# Pairing a minibinder with a strand of YtfM

An arginine stood out at this site on the Enterobacteriaceae protein YtfM, a positive charge midway along a mostly hydrophobic strand. Beside it lay an 84-residue minibinder. All structures and effects described here came from a prediction model and may not reflect real binding.

Target: MTFEGSQIREEYLQNLVPFKKGDYYQSRDLAELNRRLSATGWFNSVVVAPEFEKSRKTKVLPLHGVVSPRTENTIETGVGYSTDVGPRVRTSWKKPWMNSYGHSLTTSLSLSAPEQQLDFSYKMPLLKNPLEHIILCRAVLSAPT

Starting binder: GWRARFELIDINPDSGRIDRFGVIIDYDGDRIVVSAFAESNNGPASPADRAAADRMADRFADALRRRYDVPVIVRFVDDPDDDN

Computed backbone of the complex, before any changes:
Amino acid sequence: MTFEGSQIREEYLQNLVPFKKGDYYQSRDLAELNRRLSATGWFNSVVVAPEFEKSRKTKVLPLHGVVSPRTENTIETGVGYSTDVGPRVRTSWKKPWMNSYGHSLTTSLSLSAPEQQLDFSYKMPLLKNPLEHIILCRAVLSAPT
Amino acid sequence: GWRARFELIDINPDSGRIDRFGVIIDYDGDRIVVSAFAESNNGPASPADRAAADRMADRFADALRRRYDVPVIVRFVDDPDDDN
Repeated sequence: MTFEGSQIREEYLQNLVPFKKGDYYQSRDLAELNRRLSATGWFNSVVVAPEFEKSRKTKVLPLHGVVSPRTENTIETGVGYSTDVGPRVRTSWKKPWMNSYGHSLTTSLSLSAPEQQLDFSYKMPLLKNPLEHIILCRAVLSAPT
Repeated sequence: GWRARFELIDINPDSGRIDRFGVIIDYDGDRIVVSAFAESNNGPASPADRAAADRMADRFADALRRRYDVPVIVRFVDDPDDDN
């Protein structure tokens, strides 16, 4: 199987493939591969399809994956209100991928009258199973007001 | 007062296994308590994770003693989420 458009090292993507080279695949295997690629959070789009033109030439039906990188920075801000807490503001900043090894960063700040909280998380996927990951540093700091 | 939590988490979504270890630091104005923890949702925490948590707690306690005049107490807790 081949991949195109990835900002992540191909060895990570190959380790997400749930079937071996040369094996027959089923529609459930394609669905599972799509699920795994999407679950990484690295890509805006994932398309996996057979390459029929190459199949005519090689008598094998190879698969081709086309992915596109997710935006490098996402900033989200939410505001809310409740009768128990009053106004609340939450801002998050996420880098869904920082390098070709798929490391990611999430930072969020939550502010309300009774509490202020900062949450920081740095995440490293494992090469042999990229859906397994280590949050190398998760820090949560909170203070009541 | 304030509370801080620092942890390393190993998450495997295929098996559902989650292993974590770290420290929770509680400052109430009169003292600081540094609580080390190590836990797994698939049995007891590993000795390596427990040792790493204890080392983290000692290092944080040393740094806090240099910056604060209050007593700094180091302990280990079995269930960090119950102590909020």

The binder's first strand paired with the target through backbone hydrogen bonds, from binder R3 at target S142 to binder I11 at target H133. In between, binder E7 formed a salt bridge with that arginine, R138. Each round edited the template, the best design so far.

## The ends of the paired strand

Round 1 swapped R3N and I9R into the template and sharply impaired predicted binding. R3 had bonded to the backbone of target S142, while I9 had paired with and rested against target I135. The variant could not be placed reliably. A charge may have suited that greasy neighbor poorly, but neither swap could be blamed alone.

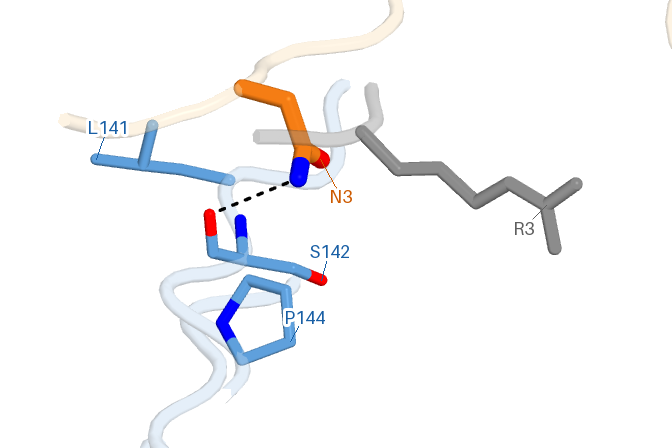
R3N near target L141, S142 and P144, with the old side chain gray, the new one orange and target residues blue. Dashes in these pictures mark polar contacts in a single prediction; the text goes by what most predictions agree on, which may be fewer bonds.

Round 2 put R3L on the binder, and modelled binding was far down. Again no dependable pose emerged. R3's link to target S142 had used only backbone atoms, which leucine also has, so the contacts did not explain the loss.

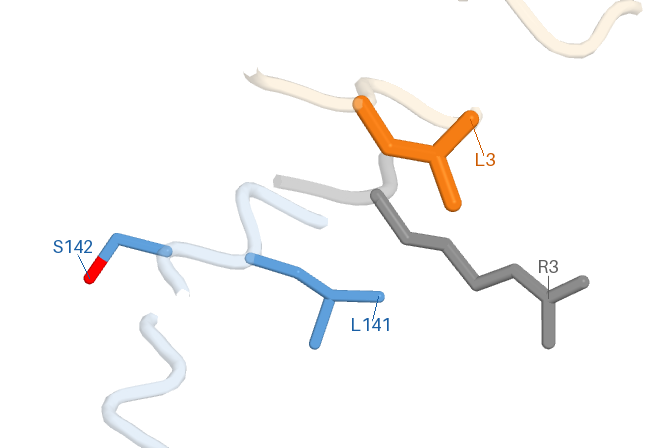
R3L beside target L141 and S142.

In round 3, L8F with P13R probably enhanced recognition greatly, according to the model. L8 had leaned on target I134 and L136, whereas F8 met C137. In the binder's loop, P13 had simply rested on target L131. R13 hydrogen-bonded to that residue's backbone, and both paired with and lay against target E132.

The strand pairing shifted too: binder I9 moved from target I135 to L136, and binder I11 gained a backbone bond to target I134. Unlike proline, arginine can donate a backbone hydrogen bond, which may have extended the pairing, although the swaps were never separated. Both entered the template.

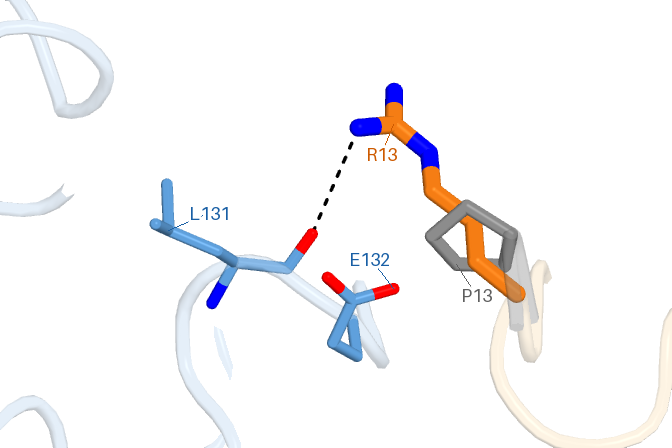
P13R with target L131 and E132, the two binders overlaid.

## The middle of the strand

For round 4's I9V variant, the interface was predicted to bind far worse. I9 had paired with and packed against target L136, but V9 slipped back to I135. Isoleucine's extra carbon may have helped hold the newer alignment.

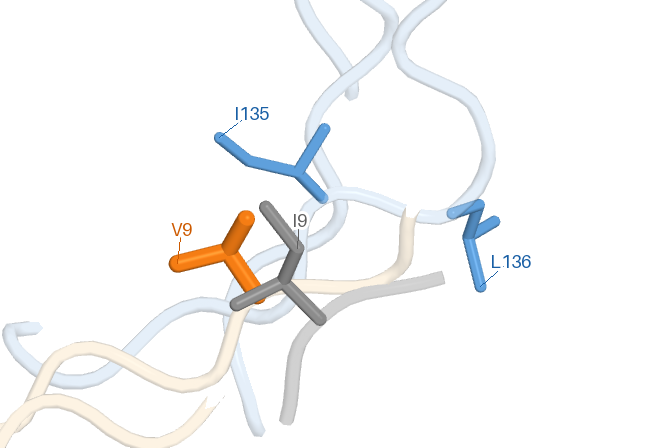
I9V beside target I135 and L136.

Swapped into the template in round 5, E7R severely weakened computed binding. The salt bridge and backbone bond to target R138 disappeared, and the binder relocated, with R7 pairing with target T77 and V79. Facing one positive charge with another plausibly disfavored the original site.

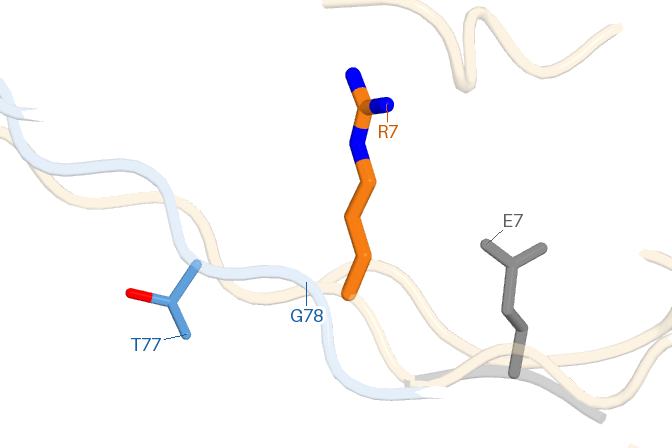
E7R with target T77 and G78, the two binders overlaid.

Round 6 combined A4I and I9F, and expected binding fell steeply. A4 had only grazed target V140 and L141, while I9 had sat against target L136. No convincing pose remained. Added bulk at either position might have disturbed the pairing.

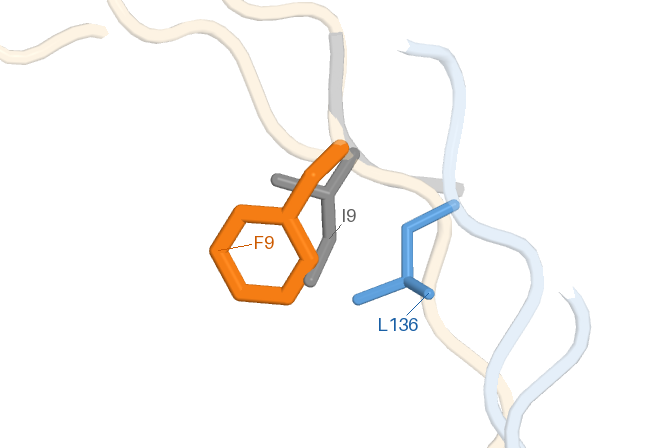
I9F overlaid on the template's pose near target L136.

Per the model, round 7's E7K probably impaired recognition badly. Like arginine, lysine left target R138 for backbone bonds with T77 and V79 in a different pose, consistent with an attraction having become a repulsion.

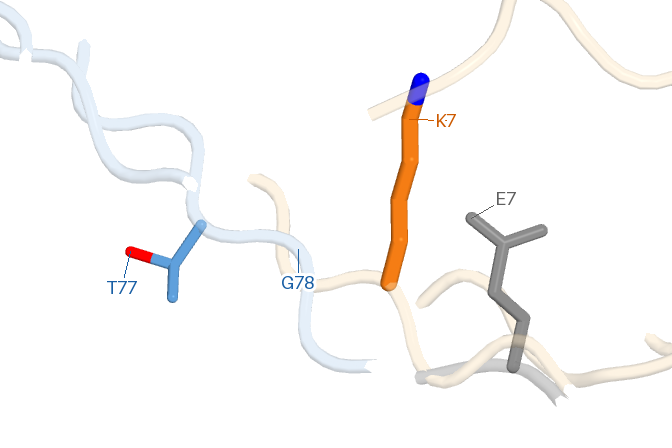
E7K with target T77 and G78, the two binders overlaid.

With I9Y in round 8, the modelled interface bound much worse. Tyrosine kept the backbone bond to target L136 and touched both I135 and L136. Elsewhere, however, binder E7 lost its salt bridge and packed against target R138 instead, binder I11 lost its bond to target I134, and binder N12 came off target H133. Accommodating the ring seemed to cost contacts on either side.

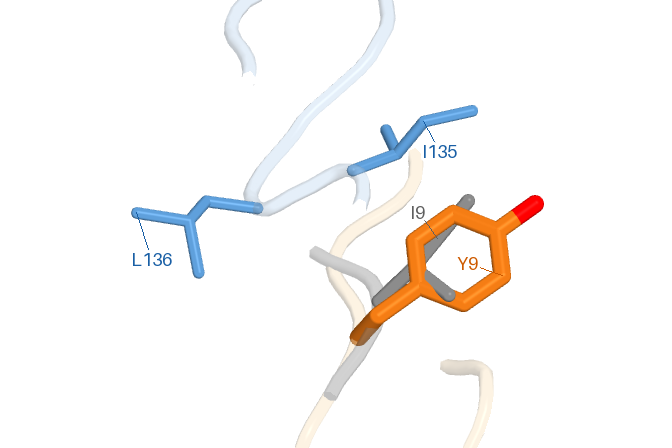
I9Y with target I135 and L136, the two binders overlaid.

Introduced in round 9, E7M greatly reduced predicted binding. The binder again traded target R138 for backbone pairing with T77 and V79. Methionine is neutral, so repulsion could not be the whole story at this position. Losing the negative charge appeared to be enough.

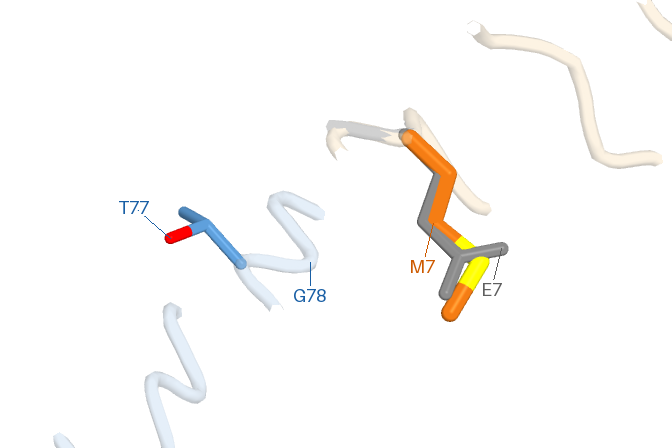
E7M with target T77 and G78, the two binders overlaid.

Round 10 placed A4S and E7I on the binder, and computed binding dropped far below the template's. In the altered pose, S4 brushed target I75, while I7 lay against target E76 and paired with T77 and V79. The missing bridge to target R138 was the likely cause, though A4S could have contributed.

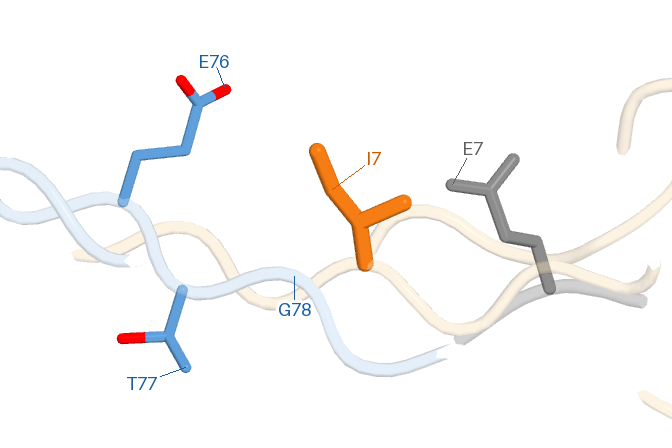
E7I with target E76, T77 and G78, the two binders overlaid.

The model suggested that E7L, in round 11, probably did great harm to recognition. This time the binder had no clear placement. Leucine is close to glutamate in size but cannot form a salt bridge with target R138, which again pointed to charge.

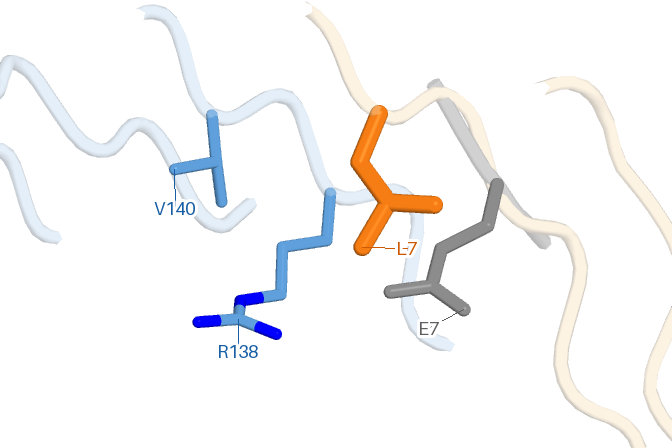
E7L overlaid on the template's pose near target R138 and V140.

## The strand and its adjoining loop

For round 12's pairing of I9Y and R13K, the interface was expected to bind far worse. Y9 again contacted target I135 and L136. K13 found no lasting partner, whereas R13 had engaged target L131 and E132. Keeping the positive charge did not preserve those loop contacts here, but I9Y had already fared poorly alone, so lysine's share of the loss was unclear.

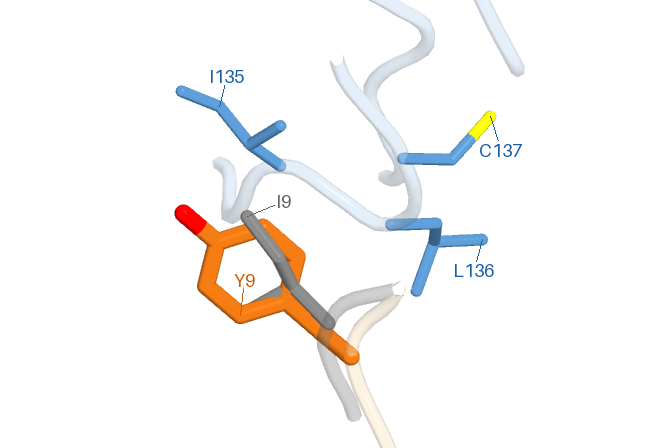
I9Y with target I135, L136 and C137, the two binders overlaid.

Swapped in together in round 13, E7R and N12K strongly impaired modelled binding. E7 had held target R138 and N12 had rested on target H133, but the variant had no trustworthy pose. E7R was damaging by itself, leaving little to conclude about N12K.

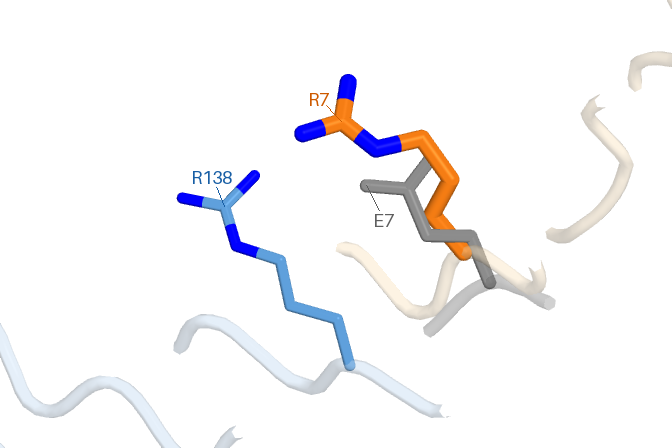
E7R overlaid on the template's pose near target R138.

Round 14 tried D10L, and predicted binding went up. D10 had hydrogen-bonded to target H133 and packed against H133 and I135. L10 only skimmed target I134 and I135, while binder D14 picked up a hydrogen bond to target H133. The benefit may have come from that new bond, or from removing a charge beside hydrophobic residues. D10L joined the template.

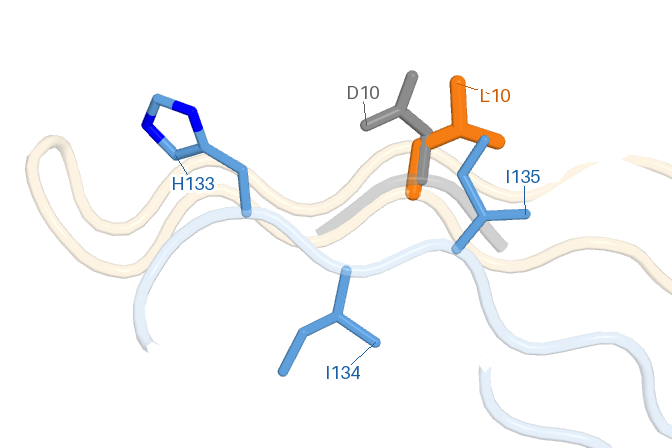
D10L beside target H133, I134 and I135.

Per the model, round 15's D14E probably left recognition about the same. Both acids hydrogen-bonded to target N129 and H133 and lay against E132. Glutamate avoided aspartate's close approach to the negative charge of target E132, without evident benefit. The template kept D14.

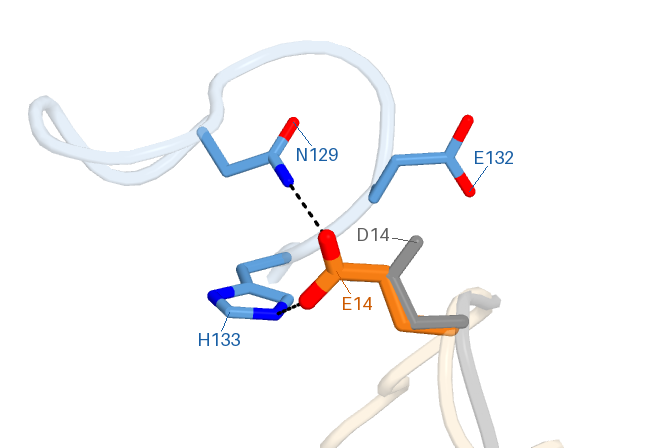
D14E beside target N129, E132 and H133.

For the E7F variant in round 16, the computed interface bound much worse. The binder left target R138, and F7 settled against target E76, T77 and G78, with backbone bonds to T77 and V79. Packing at another site evidently could not replace the charge pair.

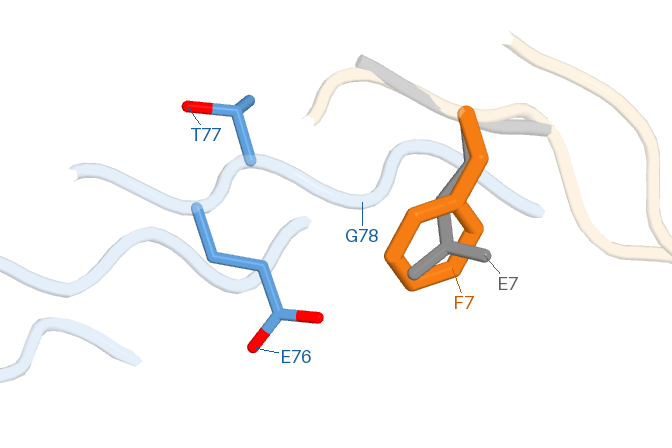
E7F with target E76, T77 and G78, the two binders overlaid.

Swapped into the template in round 17, L10I did not appreciably alter predicted binding. Isoleucine packed against target I135, which leucine had only brushed. The tie suggested that shedding aspartate had mattered more than the shape of its hydrophobic replacement. L10 stayed.

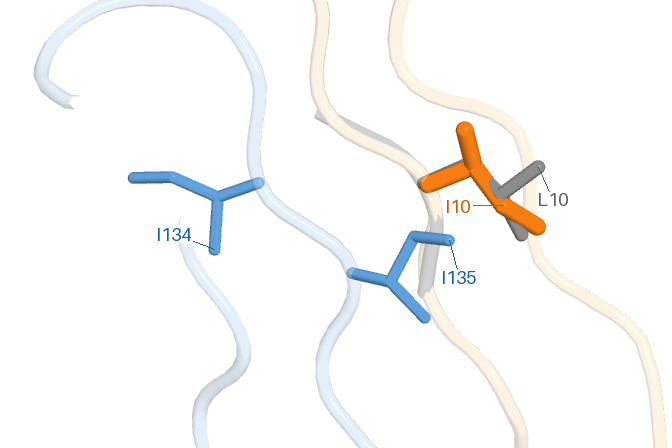
L10I beside target I134 and I135.

## The whole interface

The best design was the template from round 14, carrying L8F, D10L and P13R. It was predicted to bind far better than the starting binder, with a confidently modelled interface.

Final binder: GWRARFEFILINRDSGRIDRFGVIIDYDGDRIVVSAFAESNNGPASPADRAAADRMADRFADALRRRYDVPVIVRFVDDPDDDN

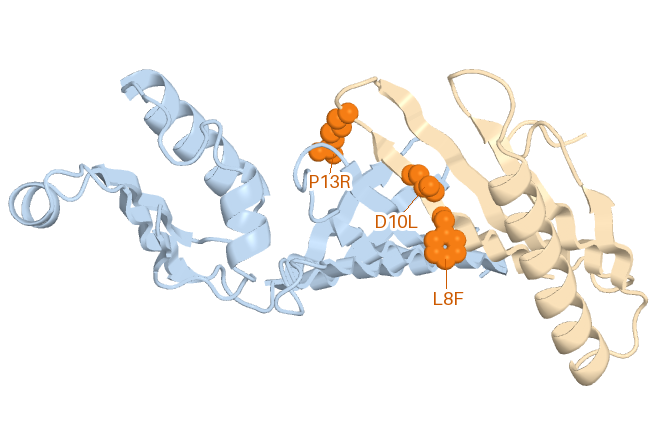
The final complex, with the target pale blue, the binder pale orange and the side chains changed from the start as orange spheres.

The predictions favored a binder strand paired with the target's backbone from E132 to S142, with glutamate at binder position 7 facing target R138. Every replacement tried there, whether positive or hydrophobic, displaced the binder or left its position uncertain. At binder position 9 they favored isoleucine against target L136, over both the smaller valine and the larger tyrosine.

Phenylalanine at binder position 8 and arginine at 13 were favored as a pair, meeting target C137 and the L131–E132 backbone respectively. Binder position 10 did best with leucine or isoleucine, and 14 accepted either acid beside target N129 and H133. The changes to avoid, by these predictions, were removing the binder's negative charge at 7, resizing its I9, and replacing its R3 with leucine, even though that arginine appeared to bond only through its backbone.